Mutating a nanobody against a cyanobacterial thioesterase

The target is a thioesterase from Cyanobacteriota.

Target sequence: MNQEKLLPFETSLSLVVRTYDIDFAGIVSNIVFIRWLEDLRCEILVNHLSIADQLQNGIAPLLIQTKIDYKKSITMTDKPMGTMWISKLKAFKWFVNAEIAIDGIVMATAEQTGCFIDLTTRRPVPVPAELQQKYLEYDQI

Starting nanobody, numbered sequentially along the chain, as is the target: DVQLVESGGGLVQPGGSLRLSCAASESVFTGNNMAWYRQGPGEQRELVAVIKSTGIPLYADSVKGRFTISRDNAKNMVYLLMSNLRPEDTAVYYCNRPSGDPWGQGTQVTVSS

Modelled complex:
Amino acid sequence: MNQEKLLPFETSLSLVVRTYDIDFAGIVSNIVFIRWLEDLRCEILVNHLSIADQLQNGIAPLLIQTKIDYKKSITMTDKPMGTMWISKLKAFKWFVNAEIAIDGIVMATAEQTGCFIDLTTRRPVPVPAELQQKYLEYDQI
Amino acid sequence: DVQLVESGGGLVQPGGSLRLSCAASESVFTGNNMAWYRQGPGEQRELVAVIKSTGIPLYADSVKGRFTISRDNAKNMVYLLMSNLRPEDTAVYYCNRPSGDPWGQGTQVTVSS
């Protein structure tokens, strides 16, 4: 991650390792990383398009693809930090990148792609204009 | 609901210093990069400095070397130490998370001889 740049919608969370996240080998299960990515996506949206606004507008994000590279194992006593940002917005698709790190050491990286859907018809709709407008503002630093 | 309160502005002579403070609600502050913006008369709001959640600062070229942004995560506070102030720094200063809503009232900084 380029620390000398403000990435679009960049958001970080302290991630909690719980006893039930640990597999028999003593490390965080791979599926837990997918939940952490969802937590990060939700945090981005709560800051910029609340769940209440989404329901009022009758839309929701839909995840299409996840790619995760598991680089290093995370253990029960670790205190990982997740960071996610929007890497690209197209008319109908959103793209996010994420890193999960411990003390600046990258433990996993991820890319996710999705769209927005109409909750009634379940068909794709354009990425909300509010997000598109805010995305363009990140070119100012 | 009051989510952001800026303070510390005032009237100062060129070359002077001021320290701005921003109290933010937990929902605005926690896990987010925080920023200071300014808006001069008849101008659009411009980004001045960012303090990443990791503590890494970023600055606009116009203030680099003169301003210092910092954060106190225990108190949900953001600060802007402004040194060697110039008349062109005159503006209402706002803090927020980048591209966030809503905005506080801001704090007026006036640099005048």

Every structure and every change in binding described here comes from prediction, not measurement.

1. What does S99D, in the nanobody's CDR3, do to the starting design, our first template? It is predicted to weaken binding. The serine rests against target K134 and Y138, hydrogen bonds to E137 and uses its backbone to bond with K134. The aspartate variant cannot be placed reliably, so its contacts are unknown, but a negative charge beside target E137 is a plausible liability.

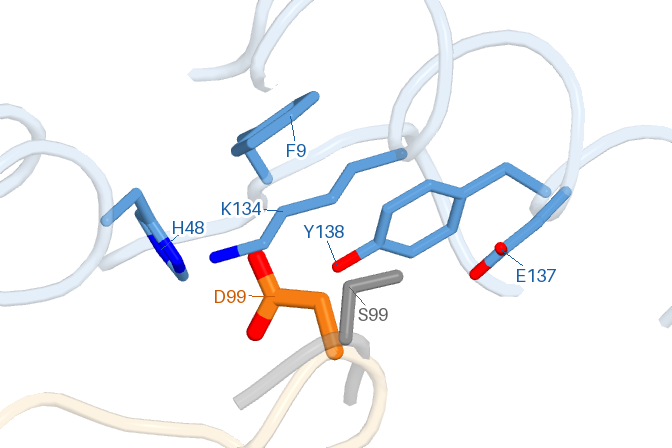
S99D near target K134, E137 and Y138, with the old side chain in gray, the new one in orange and target residues in blue. These views use one predicted model apiece and draw its polar contacts as dashes; the description keeps to bonds found in a majority of the models.

2. How does L58N, in CDR2, fare? It comes out far behind in the prediction. The leucine lies against E4, K5 and L6 near the start of the target chain, whereas the asparagine variant has no dependable pose. The two side chains are similar in size, which suggests that this site depends on leucine's nonpolar surface.

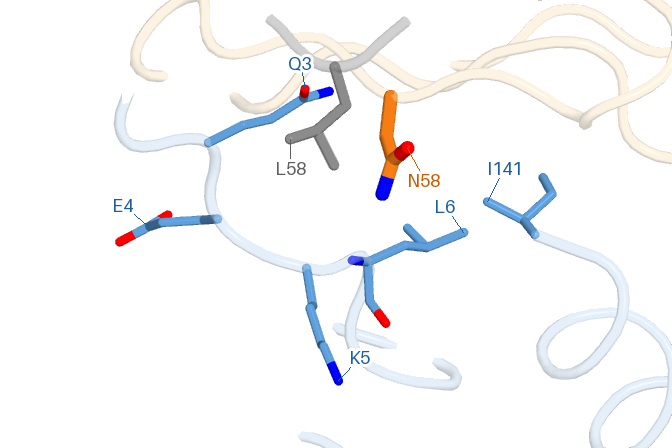
L58N with target Q3, E4, K5, L6 and I141.

3. What happens when S99W puts a large aromatic group in CDR3? Predicted binding is about the same, so the template keeps its serine. Tryptophan gives up target K134 and E137, stays against Y138 and spreads over L6, L7, P8, F9 and H48, with a backbone hydrogen bond to H48. Meanwhile, binder P98 loses both its packing and its backbone hydrogen bond with target Y138. The gains and losses appear to cancel.

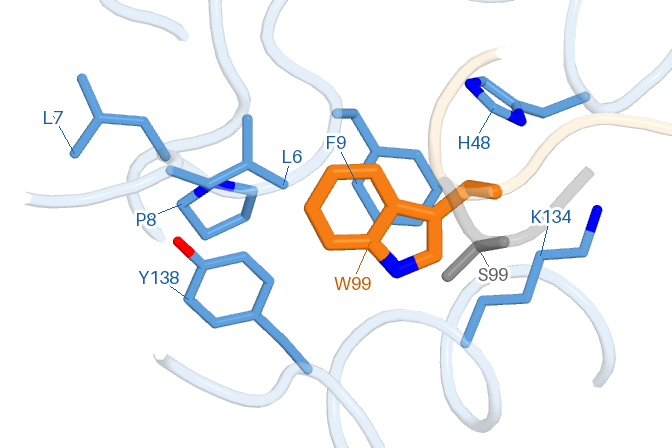
S99W with target L6, L7, P8, F9, H48, K134 and Y138.

4. What is the effect of K52M in CDR2? Predicted binding is much weaker. The lysine forms a salt bridge with target E10 and hydrogen bonds to the backbone of Q3 and K5. No trustworthy arrangement emerges for methionine. It has a similar reach but lacks the charged amino group, so the loss of those polar links is the likely cause.

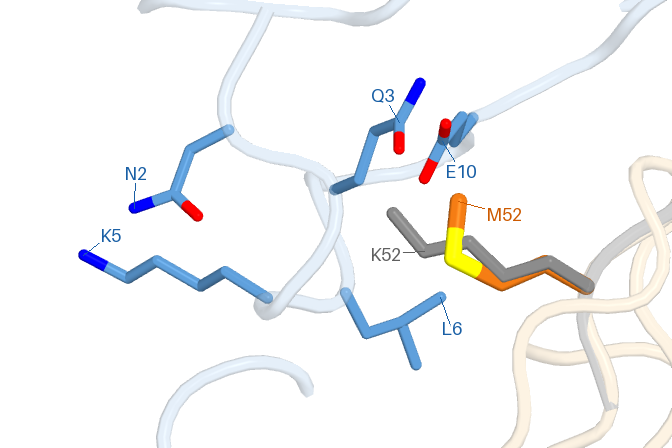
K52M laid onto the template's pose, with target Q3, K5 and E10.

5. Where does R97N, in CDR3, leave the design? Far behind the template in the prediction. Arginine leans on target N47 and hydrogen bonds to its backbone. Asparagine can also donate hydrogen bonds, but it is neutral and may be too short to reach the same spot. That remains an inference, since the variant's position on the target is uncertain.

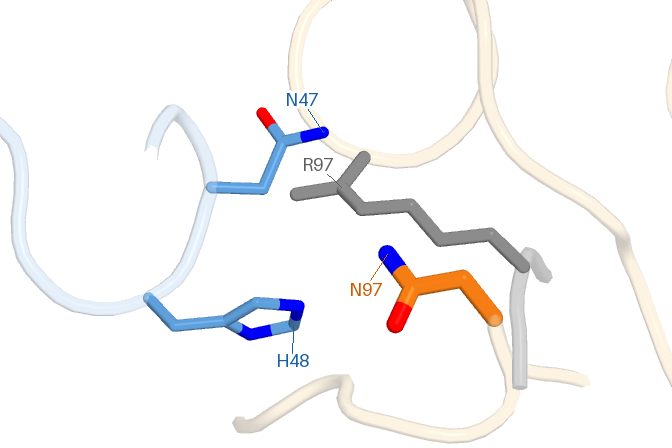
R97N with target N47 and H48.

6. How does an aromatic ring do in CDR2, with L58F? The mutation is predicted to weaken binding. Leucine fits against target E4, K5 and L6, and the modelling finds no convincing counterpart for phenylalanine. Both are hydrophobic, so shape probably matters too: a broad, flat ring may not settle where a smaller, branched side chain does.

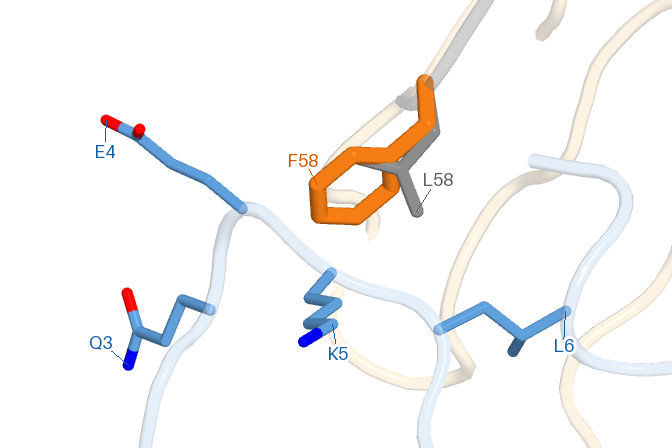
L58F laid onto the template's pose, with target Q3, E4, K5 and L6.

7. What about a positive charge in CDR3, with S99K? It comes out ahead in the prediction and becomes the template. Lysine lies along target K134, E137 and Y138 and hydrogen bonds to the E137 backbone, whereas serine bonded to both E137 and K134. Elsewhere, binder framework residue Y37 gains packing and a hydrogen bond with target D139, and binder L58 reaches target I141, although binder P98 loses its backbone bond to target Y138. A long, positive side chain plausibly suits this acidic end of the target, and the surrounding adjustments may contribute.

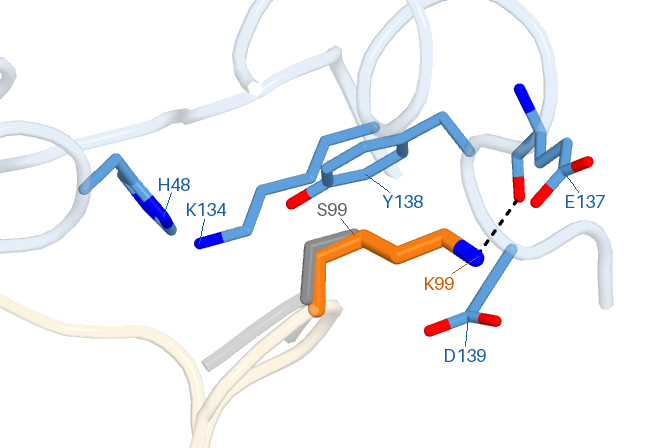
S99K with target H48, K134, E137, Y138 and D139.

8. What does P98N do, one position earlier in CDR3? It is predicted to weaken binding sharply. Proline touches both L6 and Y138, from opposite ends of the target chain, while the asparagine variant yields no reliable complex. The swap replaces a nonpolar ring with a polar group and frees the loop's backbone, and either change could be responsible.

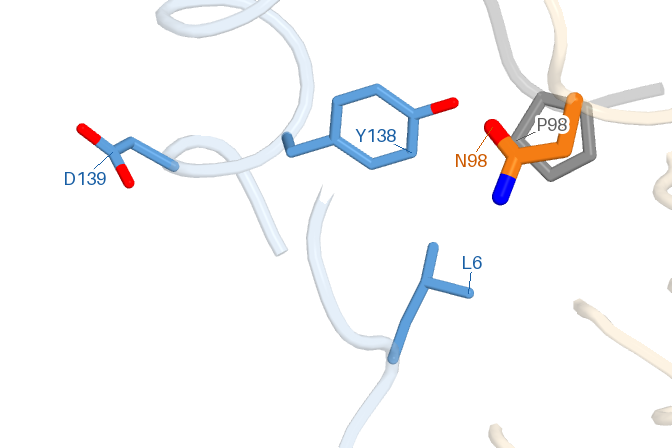
P98N with target L6, Y138 and D139.

9. How does K99Y compare with the template's CDR3 lysine? Predicted binding is much weaker. Tyrosine still meets target K134 and Y138, adds F9, and makes hydrogen bonds from its own backbone to H48 and K134, plus one to the Y138 backbone. However, the contacts with target E137 disappear, binder Y37 lets go of target D139, and binder S53 loses its hydrogen bond to target S12. The new local contacts seem unable to repay losses across the interface.

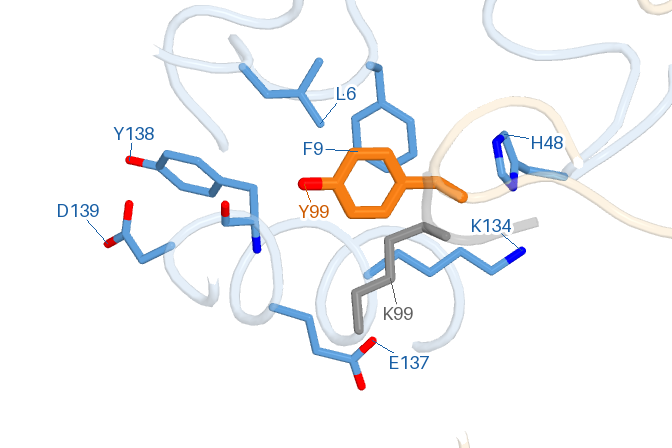
K99Y with target F9, H48, K134, E137, Y138 and D139.

10. What follows from reversing the charge at that position with K99E? The variant falls far behind in the prediction. Where lysine has a defined place along target K134, E137 and Y138, glutamate's is unresolved. Its side chain cannot donate lysine's hydrogen bond to the E137 backbone, and together with S99D it suggests that acids are unwelcome near target E137 and D139.

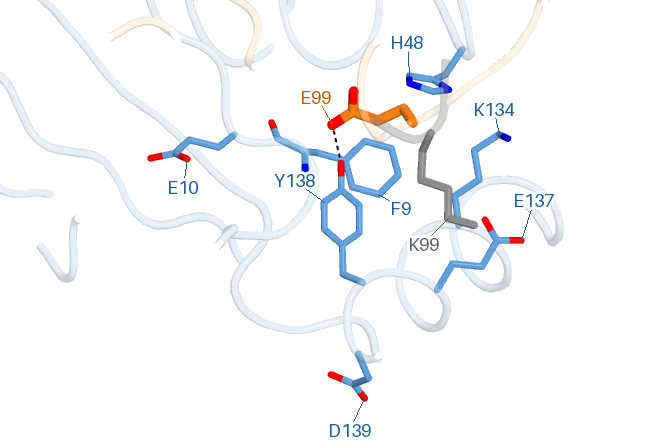
K99E with target K134, E137, Y138 and D139.

11. How does the template respond to L58S in CDR2? With much weaker predicted binding. The leucine now contacts target I141 as well as E4, K5 and L6. A small, polar serine probably cannot cover that surface, though its modelled placement is too uncertain to show this. Leucine thus does better in the predictions than serine, asparagine or phenylalanine.

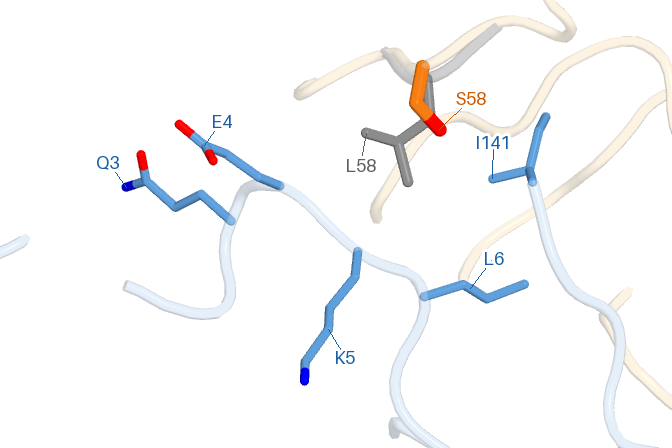
L58S laid onto the template's pose, with target E4, K5, L6 and I141.

12. What does N33H change in CDR1? It is predicted to weaken binding greatly. In the template, asparagine hydrogen bonds to target E10. Histidine makes such a bond too and adds packing against L6 and E10, so the contacts do not explain the drop.

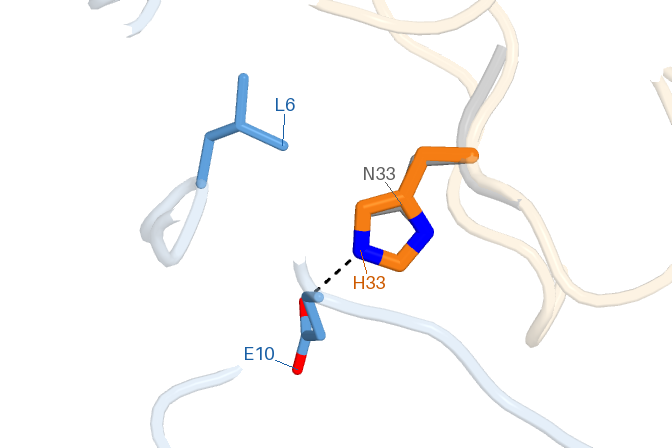
N33H with target L6 and E10.

13. What happens when G31F gives a CDR1 glycine a side chain? The design comes out far behind in the prediction. Glycine forms a backbone-to-backbone hydrogen bond with S12, on a strand of the target. The phenylalanine variant has no clear docking position. Such a bond holds the two chains close together, and there may be too little room for a bulky ring.

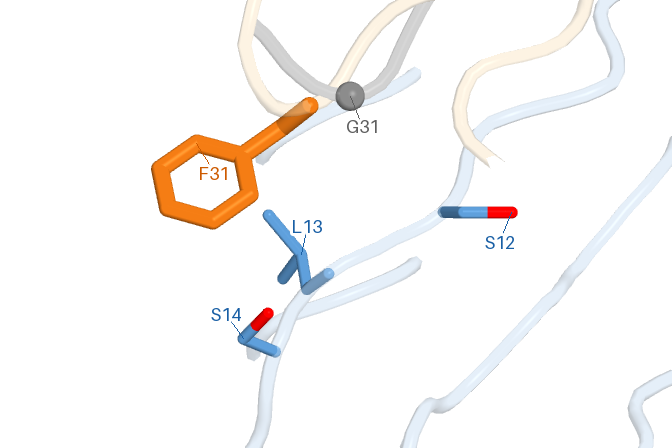
G31F with target S12, L13 and S14.

14. What happens with G31S at the same position? Predicted binding is much stronger, and the mutation joins S99K in the template. Serine preserves the backbone bond to target S12 while also touching and hydrogen bonding to E43, on a target helix. It appears small enough to fit beside the strand, and its hydroxyl offers a polar link that glycine cannot.

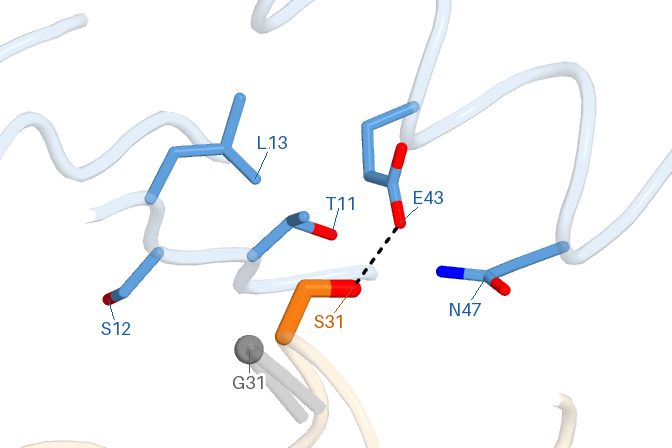
G31S with target T11, S12, L13, E43 and N47.

15. How does K52Y fare in CDR2? It is predicted to weaken binding by a wide margin. In this template, lysine rests on target E10, forms a salt bridge with it and hydrogen bonds to the backbone of N2 and K5. Tyrosine's contacts cannot be assigned with confidence. Like methionine, it is uncharged, which again points to the value of lysine's positive tip.

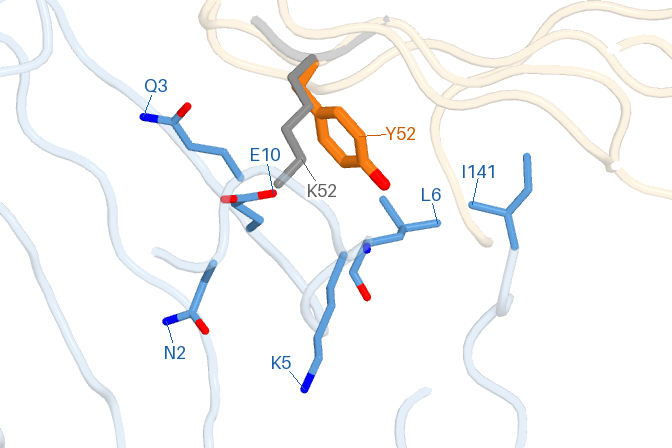
K52Y laid onto the template's pose, with target N2, K5 and E10.

16. What is the effect of N33V in CDR1? Predicted binding is essentially unchanged, and the template retains asparagine. Valine trades the hydrogen bond to target E10 for packing against L6 and E10. That bond therefore looks replaceable. Since histidine keeps it and fares far worse, compact size may matter more here than polarity.

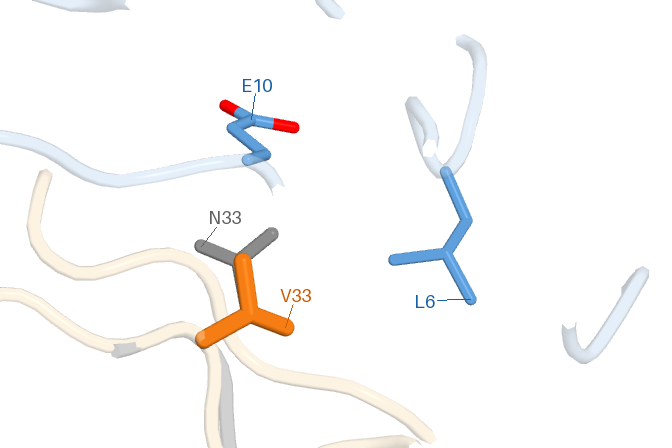
N33V with target L6 and E10.

17. Where does S53Q, in CDR2, leave the design? Ahead in the prediction, so it becomes the template. Serine's hydrogen bond to target S12 gives way to glutamine packing against S12 and M81, and binder S31 gains a hydrogen bond to target N47. The benefit may come from the longer side chain covering more of the target's strands, from the extra CDR1 bond, or from both.

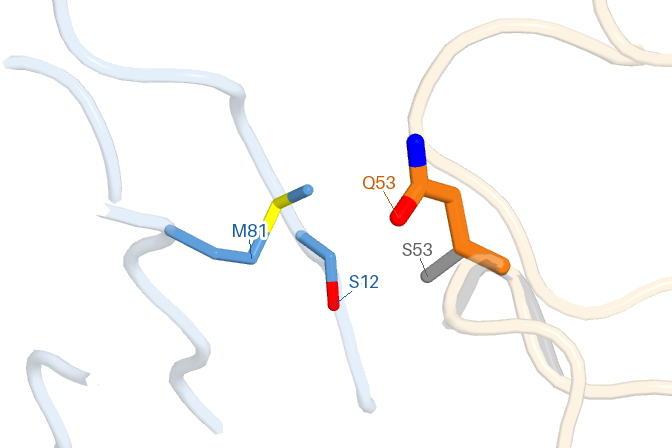
S53Q with target S12 and M81.

The best design overall carries G31S/S53Q/S99K. Its predicted binding is much stronger than that of the starting nanobody, and its interface is modelled with confidence.

Final sequence: DVQLVESGGGLVQPGGSLRLSCAASESVFTSNNMAWYRQGPGEQRELVAVIKQTGIPLYADSVKGRFTISRDNAKNMVYLLMSNLRPEDTAVYYCNRPKGDPWGQGTQVTVSS

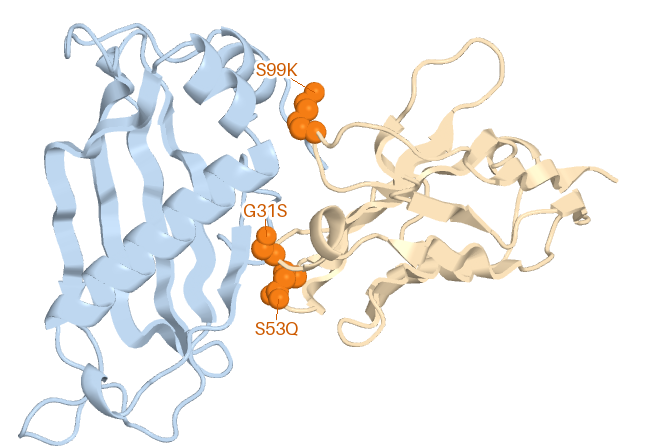
The whole final complex, with the target in pale blue, the binder in pale orange and the side chains changed by G31S/S53Q/S99K as orange spheres.

So what does this target want from a binder? Around target S12, E43 and N47, the predictions favor a small polar residue at binder position 31, where serine keeps the backbone pairing with the strand and bonds to E43 and N47. Binder N32 and R97 also hold target N47, and glutamine at position 53 extends the contact to target M81. Position 33 accepts a compact asparagine or valine.

Near the target's acidic residues, the predictions favor lysines. Binder K52 pairs with target E10 and bonds to nearby backbone, while binder K99 lies along target K134, E137 and Y138, accompanied by a bond from binder Y37 to target D139. The nonpolar side of the interface calls for leucine at position 58 and proline at 98, which between them cover target L6, Y138 and I141.

The predictions argue against acids or tyrosine at binder position 99, neutral replacements for K52, polar or aromatic replacements for L58, asparagine at 97 or 98, and rings at 31 or 33. Extra contacts alone are a poor guide: the favored side chains add to the interface while leaving most of their neighbours' contacts in place.